User: The target is the co-chaperonin GroES from Facklamia hominis. Where does this 93-residue minibinder sit on it?

Target: MLKPLAKRIVLKAKEAESTTASGFVLPTAAQEKQQIGQVVALGNEIEEKDGIKVGDQVIYKSFAATEVNDNNEDFVIIELKEVLAVVE

Starting binder: GEFIELDPKELRILRSGVYFLQEEIKENPEDYKEEIKDAVFKFFSILLNAKGKRVKISKAFFIKFRKLFQKYGYDIDEKIRIKLEKIFEELLQ

Backbone model:
Amino acid sequence: MLKPLAKRIVLKAKEAESTTASGFVLPTAAQEKQQIGQVVALGNEIEEKDGIKVGDQVIYKSFAATEVNDNNEDFVIIELKEVLAVVE
Amino acid sequence: GEFIELDPKELRILRSGVYFLQEEIKENPEDYKEEIKDAVFKFFSILLNAKGKRVKISKAFFIKFRKLFQKYGYDIDEKIRIKLEKIFEELLQ
């Protein structure tokens, strides 16, 4: 299991939701840059007050992501400050 | 990292603001820098992926949306504009 340091988080990327929209038409290019992931590990400096926990779904800035392979699985590491929203 | 919680009623009203800005950008894309288009799209993506549930949004990003709406959302329906400003005032102060 990846053990991130500082205020980094480990995500498993998820497919973006595009079909249940409330009537908005999304540009295809902009949709391809959107990133959604599920939190699988939290860095050792992340506290409960930071408002994020393992299992949460997050929307994040895709250009800040670092890809990591661990045990033949691909994960994404970002800093907490790159999280734009938390769902659930 | 500070987050603001948005409930489903607030999300519906905020969606009206985001929809207005997106339509303004689509009608006059050359009037908007790429960073503004990206910010409006990302806020829309948050609303889309909330699926009618509560969402925690970055306070810094929420403040950015308020500023964009104040600058570019001045022609939105007055009743909607009043509701949006009430939400911003309550959640940010």
């Amino acid at each position: 299991m990846l053990k991130p340091l500082a205020k980094r988080i480990v995500l498993k990327a998820k497919e973006a939701e595009s079909t249940t929209a409330s009537g908005f038409v999304l540009p295809t290019a902009a949709q391809e840059k959107q990133q959604i992931g599920q939190v699988v590990a939290l860095g050792n400096e992340i506290e409960e007050k930071d408002g994020i926990k393992v299992g949460d779904q997050v929307i994040y800035k895709s250009f800040a992501a670092t890809e990591v392979n661990d045990n033949n699985e691909d994960f994404v590491i970002i800093e907490l400050k790159e999280v734009l929203a938390v769902v659930e | 990292g500070e987050f603001i919680e948005l409930d489903p009623k607030e999300l519906r009203i905020l969606r009206s603001g985001v929809y207005f800005l997106q339509e303004e950008i689509k009608e006059n894309p050359e009037d908007y820098k790429e960073e503004i288009k990206d910010a409006v799209f990302k806020f829309f993506s948050i609303l889309l992926n909330a699926k009618g549930k509560r969402v925690k949004i970055s306070k810094a990003f929420f403040i950015k949306f308020r500023k964009l709406f104040q600058k570019y959302g001045y022609d939105i329906d007055e009743k909607i504009r009043i509701k949006l400003e009430k939400i911003f005032e309550e959640l940010l102060q």

Advisor: It covers a hydrophobic patch on the target's strands, including Ile36, Ile59 and Leu84, and meets the loop carrying Phe24 and Leu26. The binder's second helix supplies much of the packing, while its second strand pairs with the backbone of target Leu84 and Val86. All structures and binding effects here are model predictions, not experimental findings. Each design is built on and compared with the template, the best design so far.

User: What does the replacement G1N do?

Advisor: The predicted effect is neutral, so the template stays. The binder's terminal Gly1 only grazes target Asp50; asparagine rests against target Leu80, to no evident benefit.

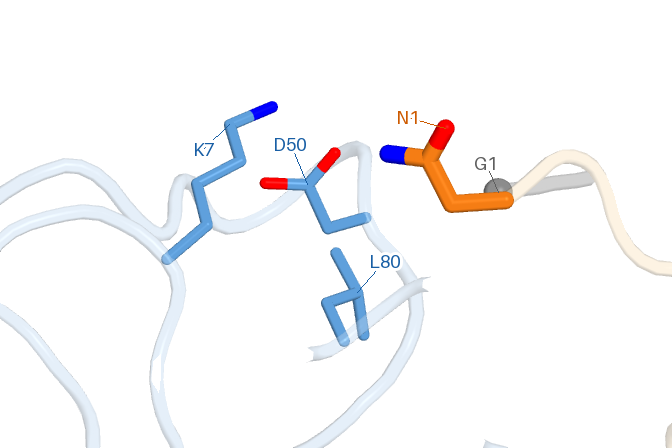
G1N near target Asp50 and Leu80, with the old residue gray, the new orange and the target's blue. Here and below, any dashes link polar atoms that lie close in one sampled model; some don't hold up in repeat predictions, and the text doesn't count them.

User: And F3S with L48A?

Advisor: This design is inferior by the score and has no reliable pose. Phe3, on the binder's first strand, covers target Val83 and Val86; Leu48, on its second helix, skims the target loop. Losing hydrophobic bulk at either could matter.

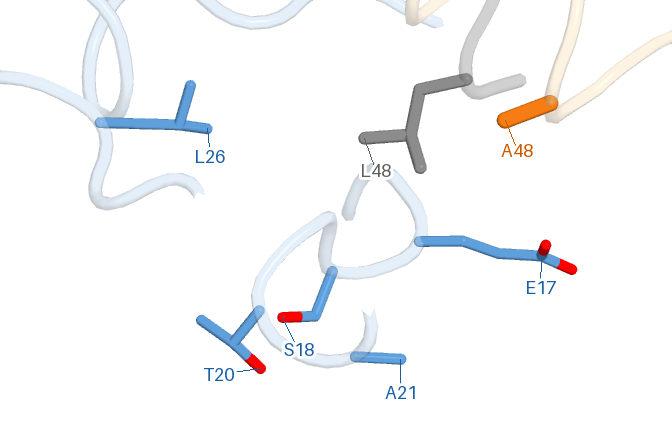
L48A near target Glu17, Thr20 and Leu26.

User: What about L48W with F61Y?

Advisor: The predicted effect is negative. Phe61, on the binder's third helix, normally lies against target Leu84. Both replacements add bulk, but the new pose is too uncertain to show whether crowding is responsible.

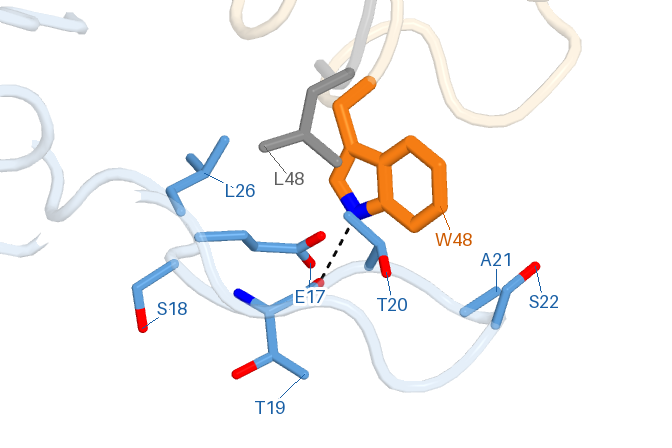
L48W near target Glu17, Thr20 and Leu26.

User: How does F3W fare?

Advisor: It is superior by the score and becomes the template. Tryptophan keeps the packing on target Val83 and Val86 and adds a hydrogen bond to the target's Asp50 backbone. Its ring NH, which phenylalanine lacks, plausibly explains the gain. Elsewhere, binder Asp38 and Lys42 gain hydrogen bonds to target Ser62, while binder Phe41 and Phe44 lose loop contacts.

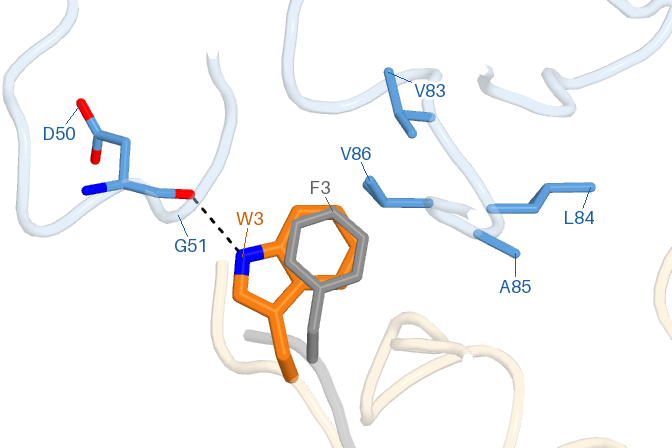
F3W near target Asp50, Val83 and Val86.

User: What happens with L48A and K56R?

Advisor: Their predicted effect is negative. Binder residue 48 stops packing against target Glu17. On the second strand, arginine keeps lysine's bonds to the target backbone but lacks its salt bridge to target Glu88. The pose also shifts, obscuring the cause.

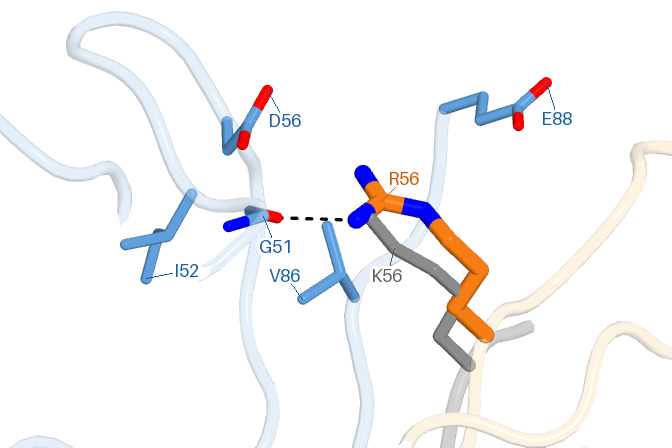
K56R near target Gly51, Val86 and Glu88.

User: And N49G with A50V?

Advisor: The design is far inferior by the score and cannot be placed confidently. In the template's second helix, Asn49 hydrogen-bonds to target Gln34 and meets target Ile36, while Ala50 brushes target Val87. Glycine may weaken both interface and helix, and valine may fit poorly.

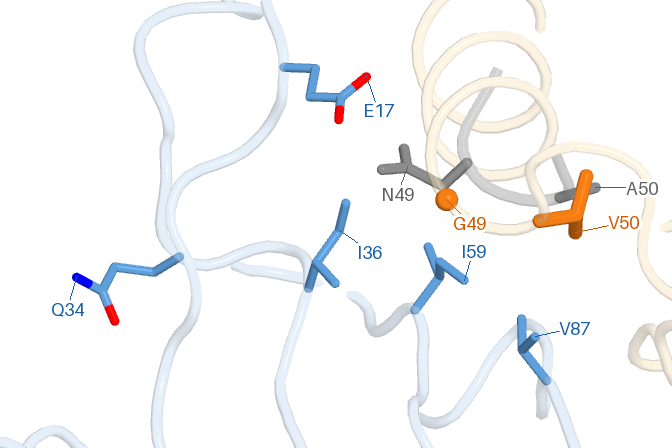
N49G and A50V near target Gln34, Ile36 and Val87.

User: What about F41Y with K56R?

Advisor: Here the predicted effect is negative. Binder Phe41 leans on target Gln34, whereas tyrosine only skims target Leu26 and Pro27. Arginine preserves lysine's contacts, but the bonds to target Ser62 disappear, suggesting a less well seated second helix.

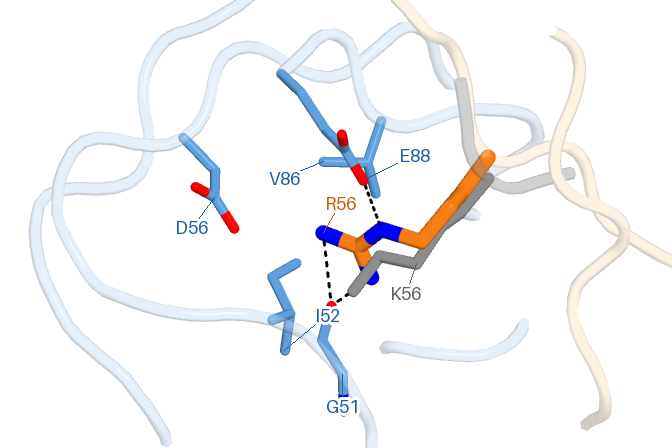
K56R beside target Gly51, Val86 and Glu88.

User: And K56R alone?

Advisor: It is inferior by the score. Arginine retains the contacts with target Gly51, Val86 and Glu88 and adds a salt bridge to target Asp56, so the contacts do not explain the decline.

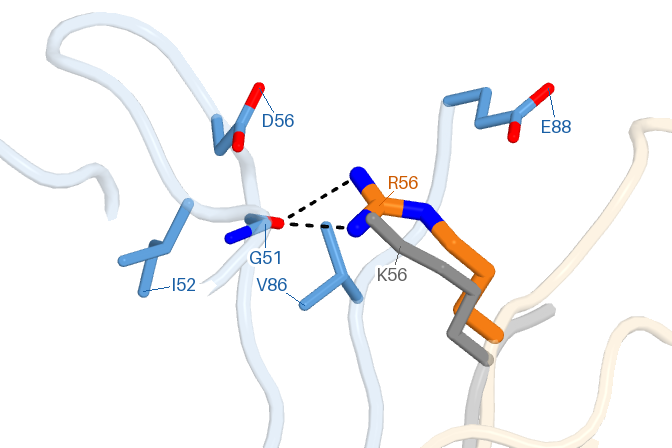
K56R near target Asp56, Val86 and Glu88.

User: How do F41H and S58I fare?

Advisor: The pair has a negative predicted effect. Histidine trades packing on target Gln34 for packing and a backbone hydrogen bond at target Ala30. On the binder's second strand, isoleucine preserves serine's contacts with target Leu84. Either replacement could be responsible.

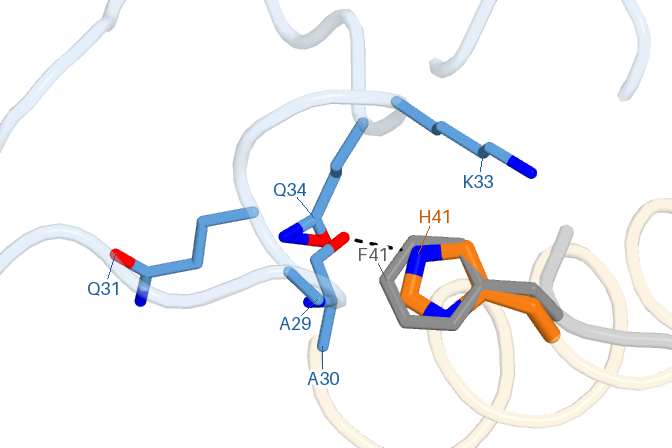
F41H near target Ala30 and Gln34.

User: What does K42D do?

Advisor: This charge reversal on the second helix is inferior by the score. Aspartate gains a salt bridge to target Lys61 and bonds to target Gln34, but gives up lysine's bonds to target Tyr60 and Ser62. Binder Phe61 also leaves target Leu84, and the losses may outweigh the gains.

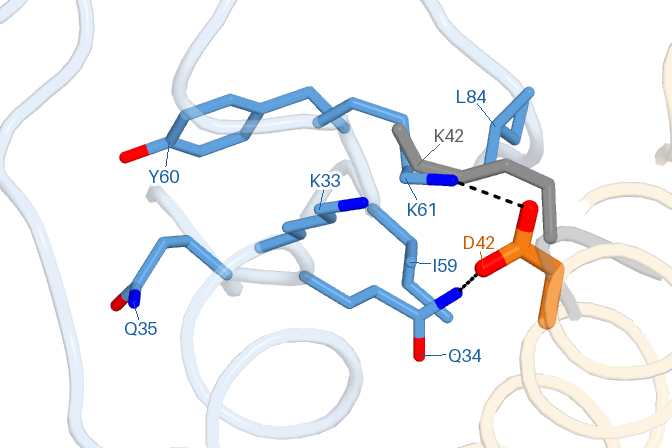
K42D near target Gln34, Lys61 and Leu84.

User: And L48A alone?

Advisor: Its predicted effect is negative. Leucine reaches target Glu17, while the shorter alanine makes no lasting target contact, which probably accounts for the cost in this template.

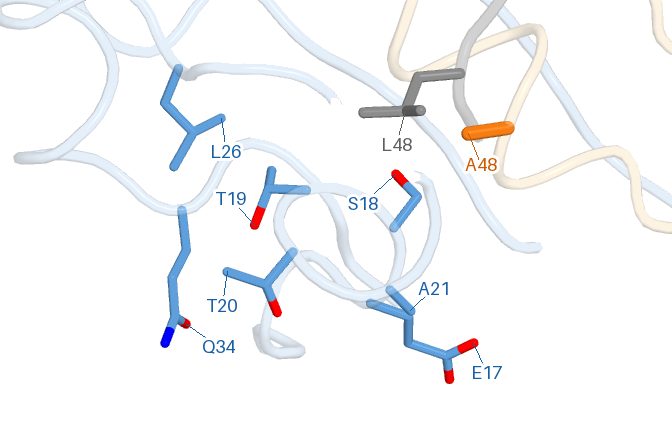
L48A near target Glu17 and Thr19.

User: What about L48Q with K56S?

Advisor: By the score, that design is inferior. Glutamine only brushes target Glu17. Serine maintains backbone pairing with target Val86 but loses lysine's packing there and its bonds to target Gly51 and Glu88, presumably for lack of length and charge.

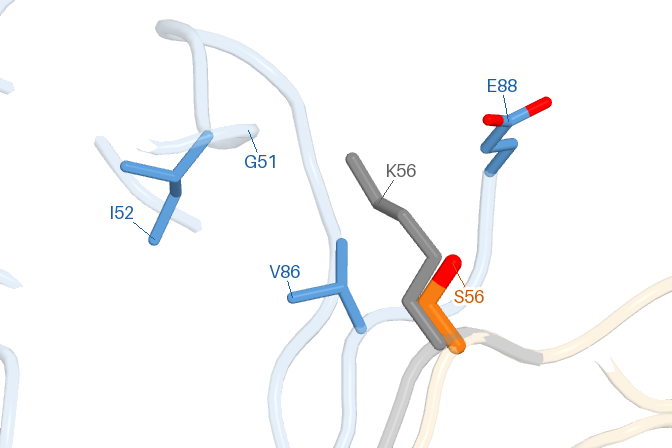
K56S near target Gly51, Val86 and Glu88.

User: What happens with F44V and S45F?

Advisor: The predicted effect is positive, and both join F3W in the template. On the second helix, Ser45 packs only against target Gln34; phenylalanine also reaches target Ala16, Thr19, Gln35 and Ile59. Binder residue 44 has no stable target contact before or after. The ring plausibly fills space that serine leaves open, but it is not tested alone, and the pose shifts, giving binder Lys42 a salt bridge to target Glu32.

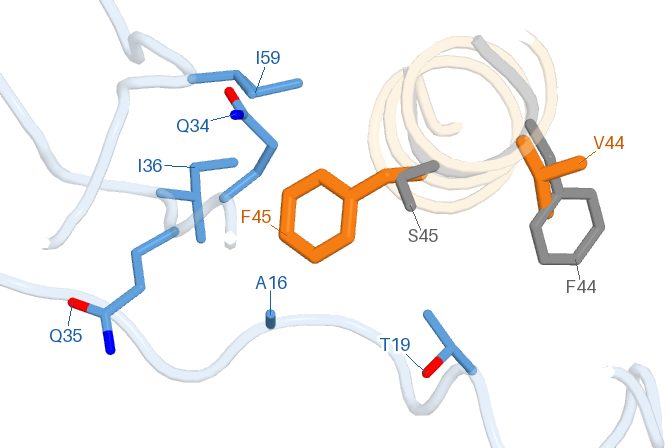
S45F and F44V near target Ala16, Gln34 and Ile59, with the old binder laid onto the new pose.

User: How does D38K fare?

Advisor: It is inferior by the score. Asp38, on the binder's second helix, packs against target Gln31 and bonds to the backbone of target Glu32, despite their like charges. Lysine merely grazes target Thr28, so those contacts seem worth more than relieving the repulsion.

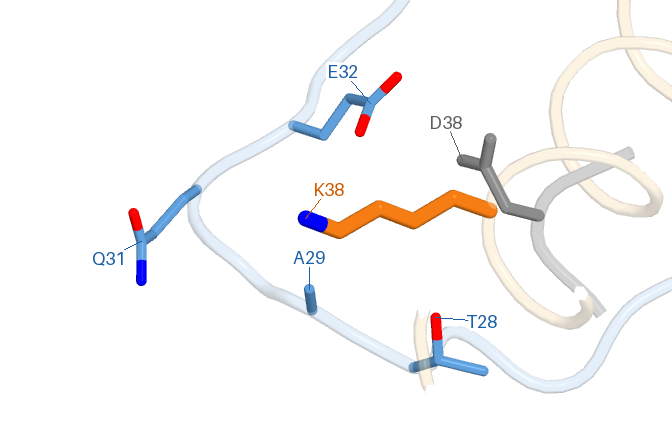
D38K near target Thr28, Gln31 and Glu32.

User: And K42D with R54P?

Advisor: The predicted effect is neutral, leaving the template unchanged. Binder residue 42 switches its salt bridge from target Glu32 to target Lys61, and binder Asp38 gains one with target Lys33. Proline, lacking a backbone NH, loses the binder loop's hydrogen bond to target Glu88. These changes may cancel.

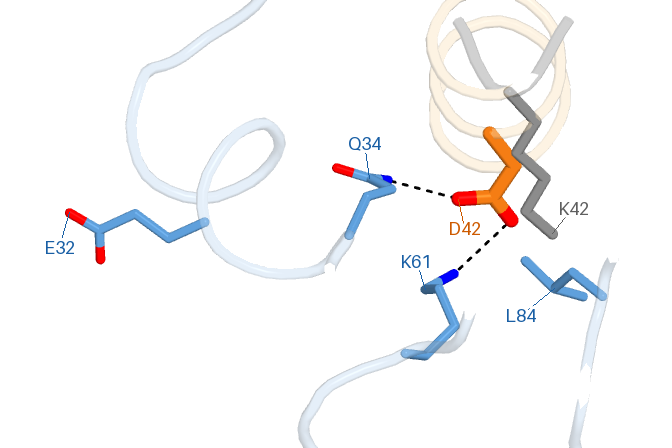
K42D near target Glu32, Gln34 and Lys61.

User: What about F41Y with L48A?

Advisor: This design is superior by the score and becomes the template. Binder Phe41 meets just target Leu26; tyrosine nestles among target Val25, Leu26, Pro27, Gln31, Lys33 and Gln34, hydrogen-bonding to the Gln34 backbone. Alanine exchanges leucine's packing on target Thr19 for glancing contacts. Both replacements appear in earlier inferior designs, so the shifted pose may be what accommodates them, though their shares are not separated.

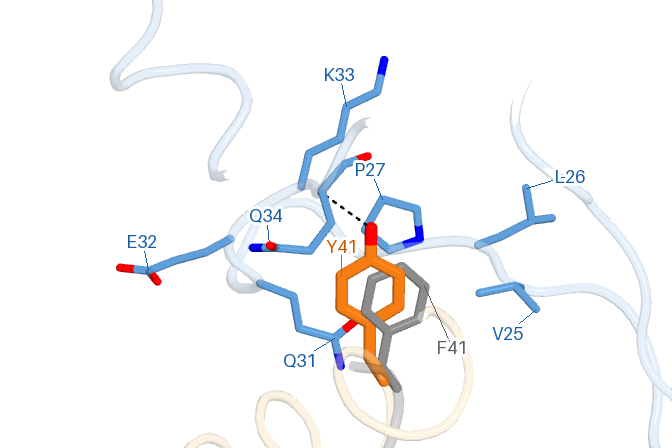
F41Y near target Val25, Pro27 and Gln34.

User: How do Y19F and F61Y fare?

Advisor: Their predicted effect is strongly negative. On the binder's first helix, residue 19 goes from brushing target Thr20 through Ser22 to packing against target Phe24. Binder residue 61 still meets target Leu84, where a hydroxyl may be unwelcome. Binder Glu34, Lys37 and Asp38 lose contacts with target Ala30 and Gln31, which may also contribute.

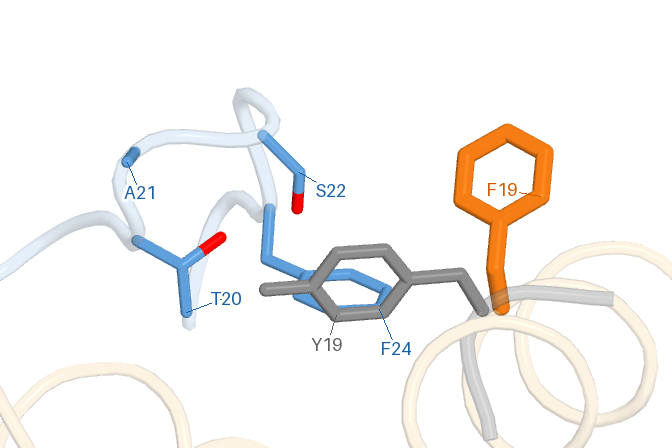
Y19F near target Ser22 and Phe24.

User: What does R15E do?

Advisor: The result is inferior by the score. Arg15, on the binder's first helix, has no steady target partner, while glutamate hydrogen-bonds to target Ser22. However, the same contacts with target Ala30 and Gln31 vanish, apparently a poor trade.

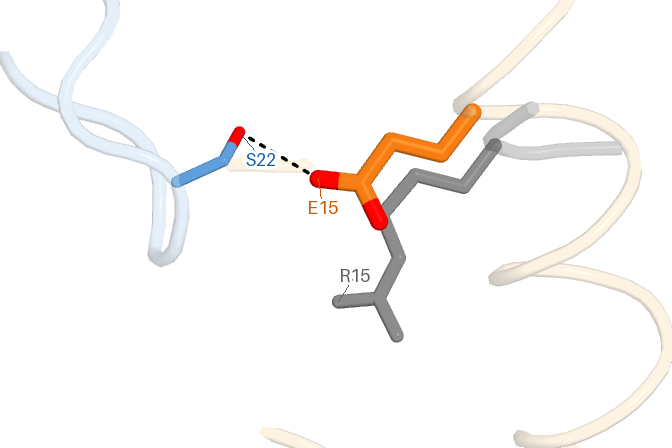
R15E near target Ser22.

User: And E34V with D38H?

Advisor: The predicted effect is strongly negative. Binder Glu34 and Asp38 hold target Ala30 through Glu32, whereas neither new residue keeps a stable target contact. Binder Tyr41 also loses its bond to target Gln34, suggesting that the disturbance spreads along the second helix.

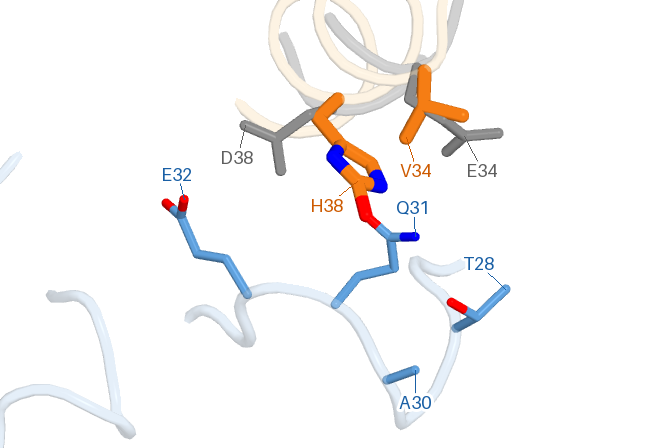
D38H and E34V near target Ala30, Gln31 and Glu32.

User: Which design is best overall?

Advisor: The template carrying F3W, F41Y, F44V, S45F and L48A. It is far superior to the start by the score, and its predicted interface is confident.

Final binder: GEWIELDPKELRILRSGVYFLQEEIKENPEDYKEEIKDAVYKFVFILANAKGKRVKISKAFFIKFRKLFQKYGYDIDEKIRIKLEKIFEELLQ

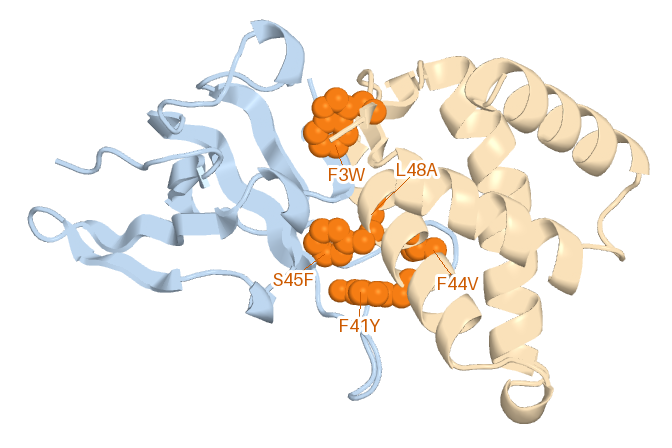
The final complex, with the target pale blue, the binder pale orange and side chains that differ from the start as orange spheres.

User: What does this target want from a binder?

Advisor: The predictions favor aromatic side chains that pack broadly and, where possible, hydrogen-bond to the target backbone. Binder Trp3 covers target Val83 and Val86, binder Phe45 reaches target Ile59, and binder Tyr41 lies between the target loop and Gln34. Only Trp3 is tested alone; Phe45 arrives with Val44, and Tyr41 with Ala48 after that pair is in place.

They also favor keeping the binder's strand pairing, with Lys56 facing target Glu88, along with Phe61 against target Leu84, Asn49 against target Ile36, and Glu34 and Asp38 along target Ala30 through Glu32. At binder position 42, aspartate offers no predicted advantage over lysine.

They disfavor K56R, D38K and R15E individually, and most strongly the pairs N49G with A50V, Y19F with F61Y, and E34V with D38H. An added polar contact is not enough to improve predicted binding, particularly when the second helix loses contacts in exchange.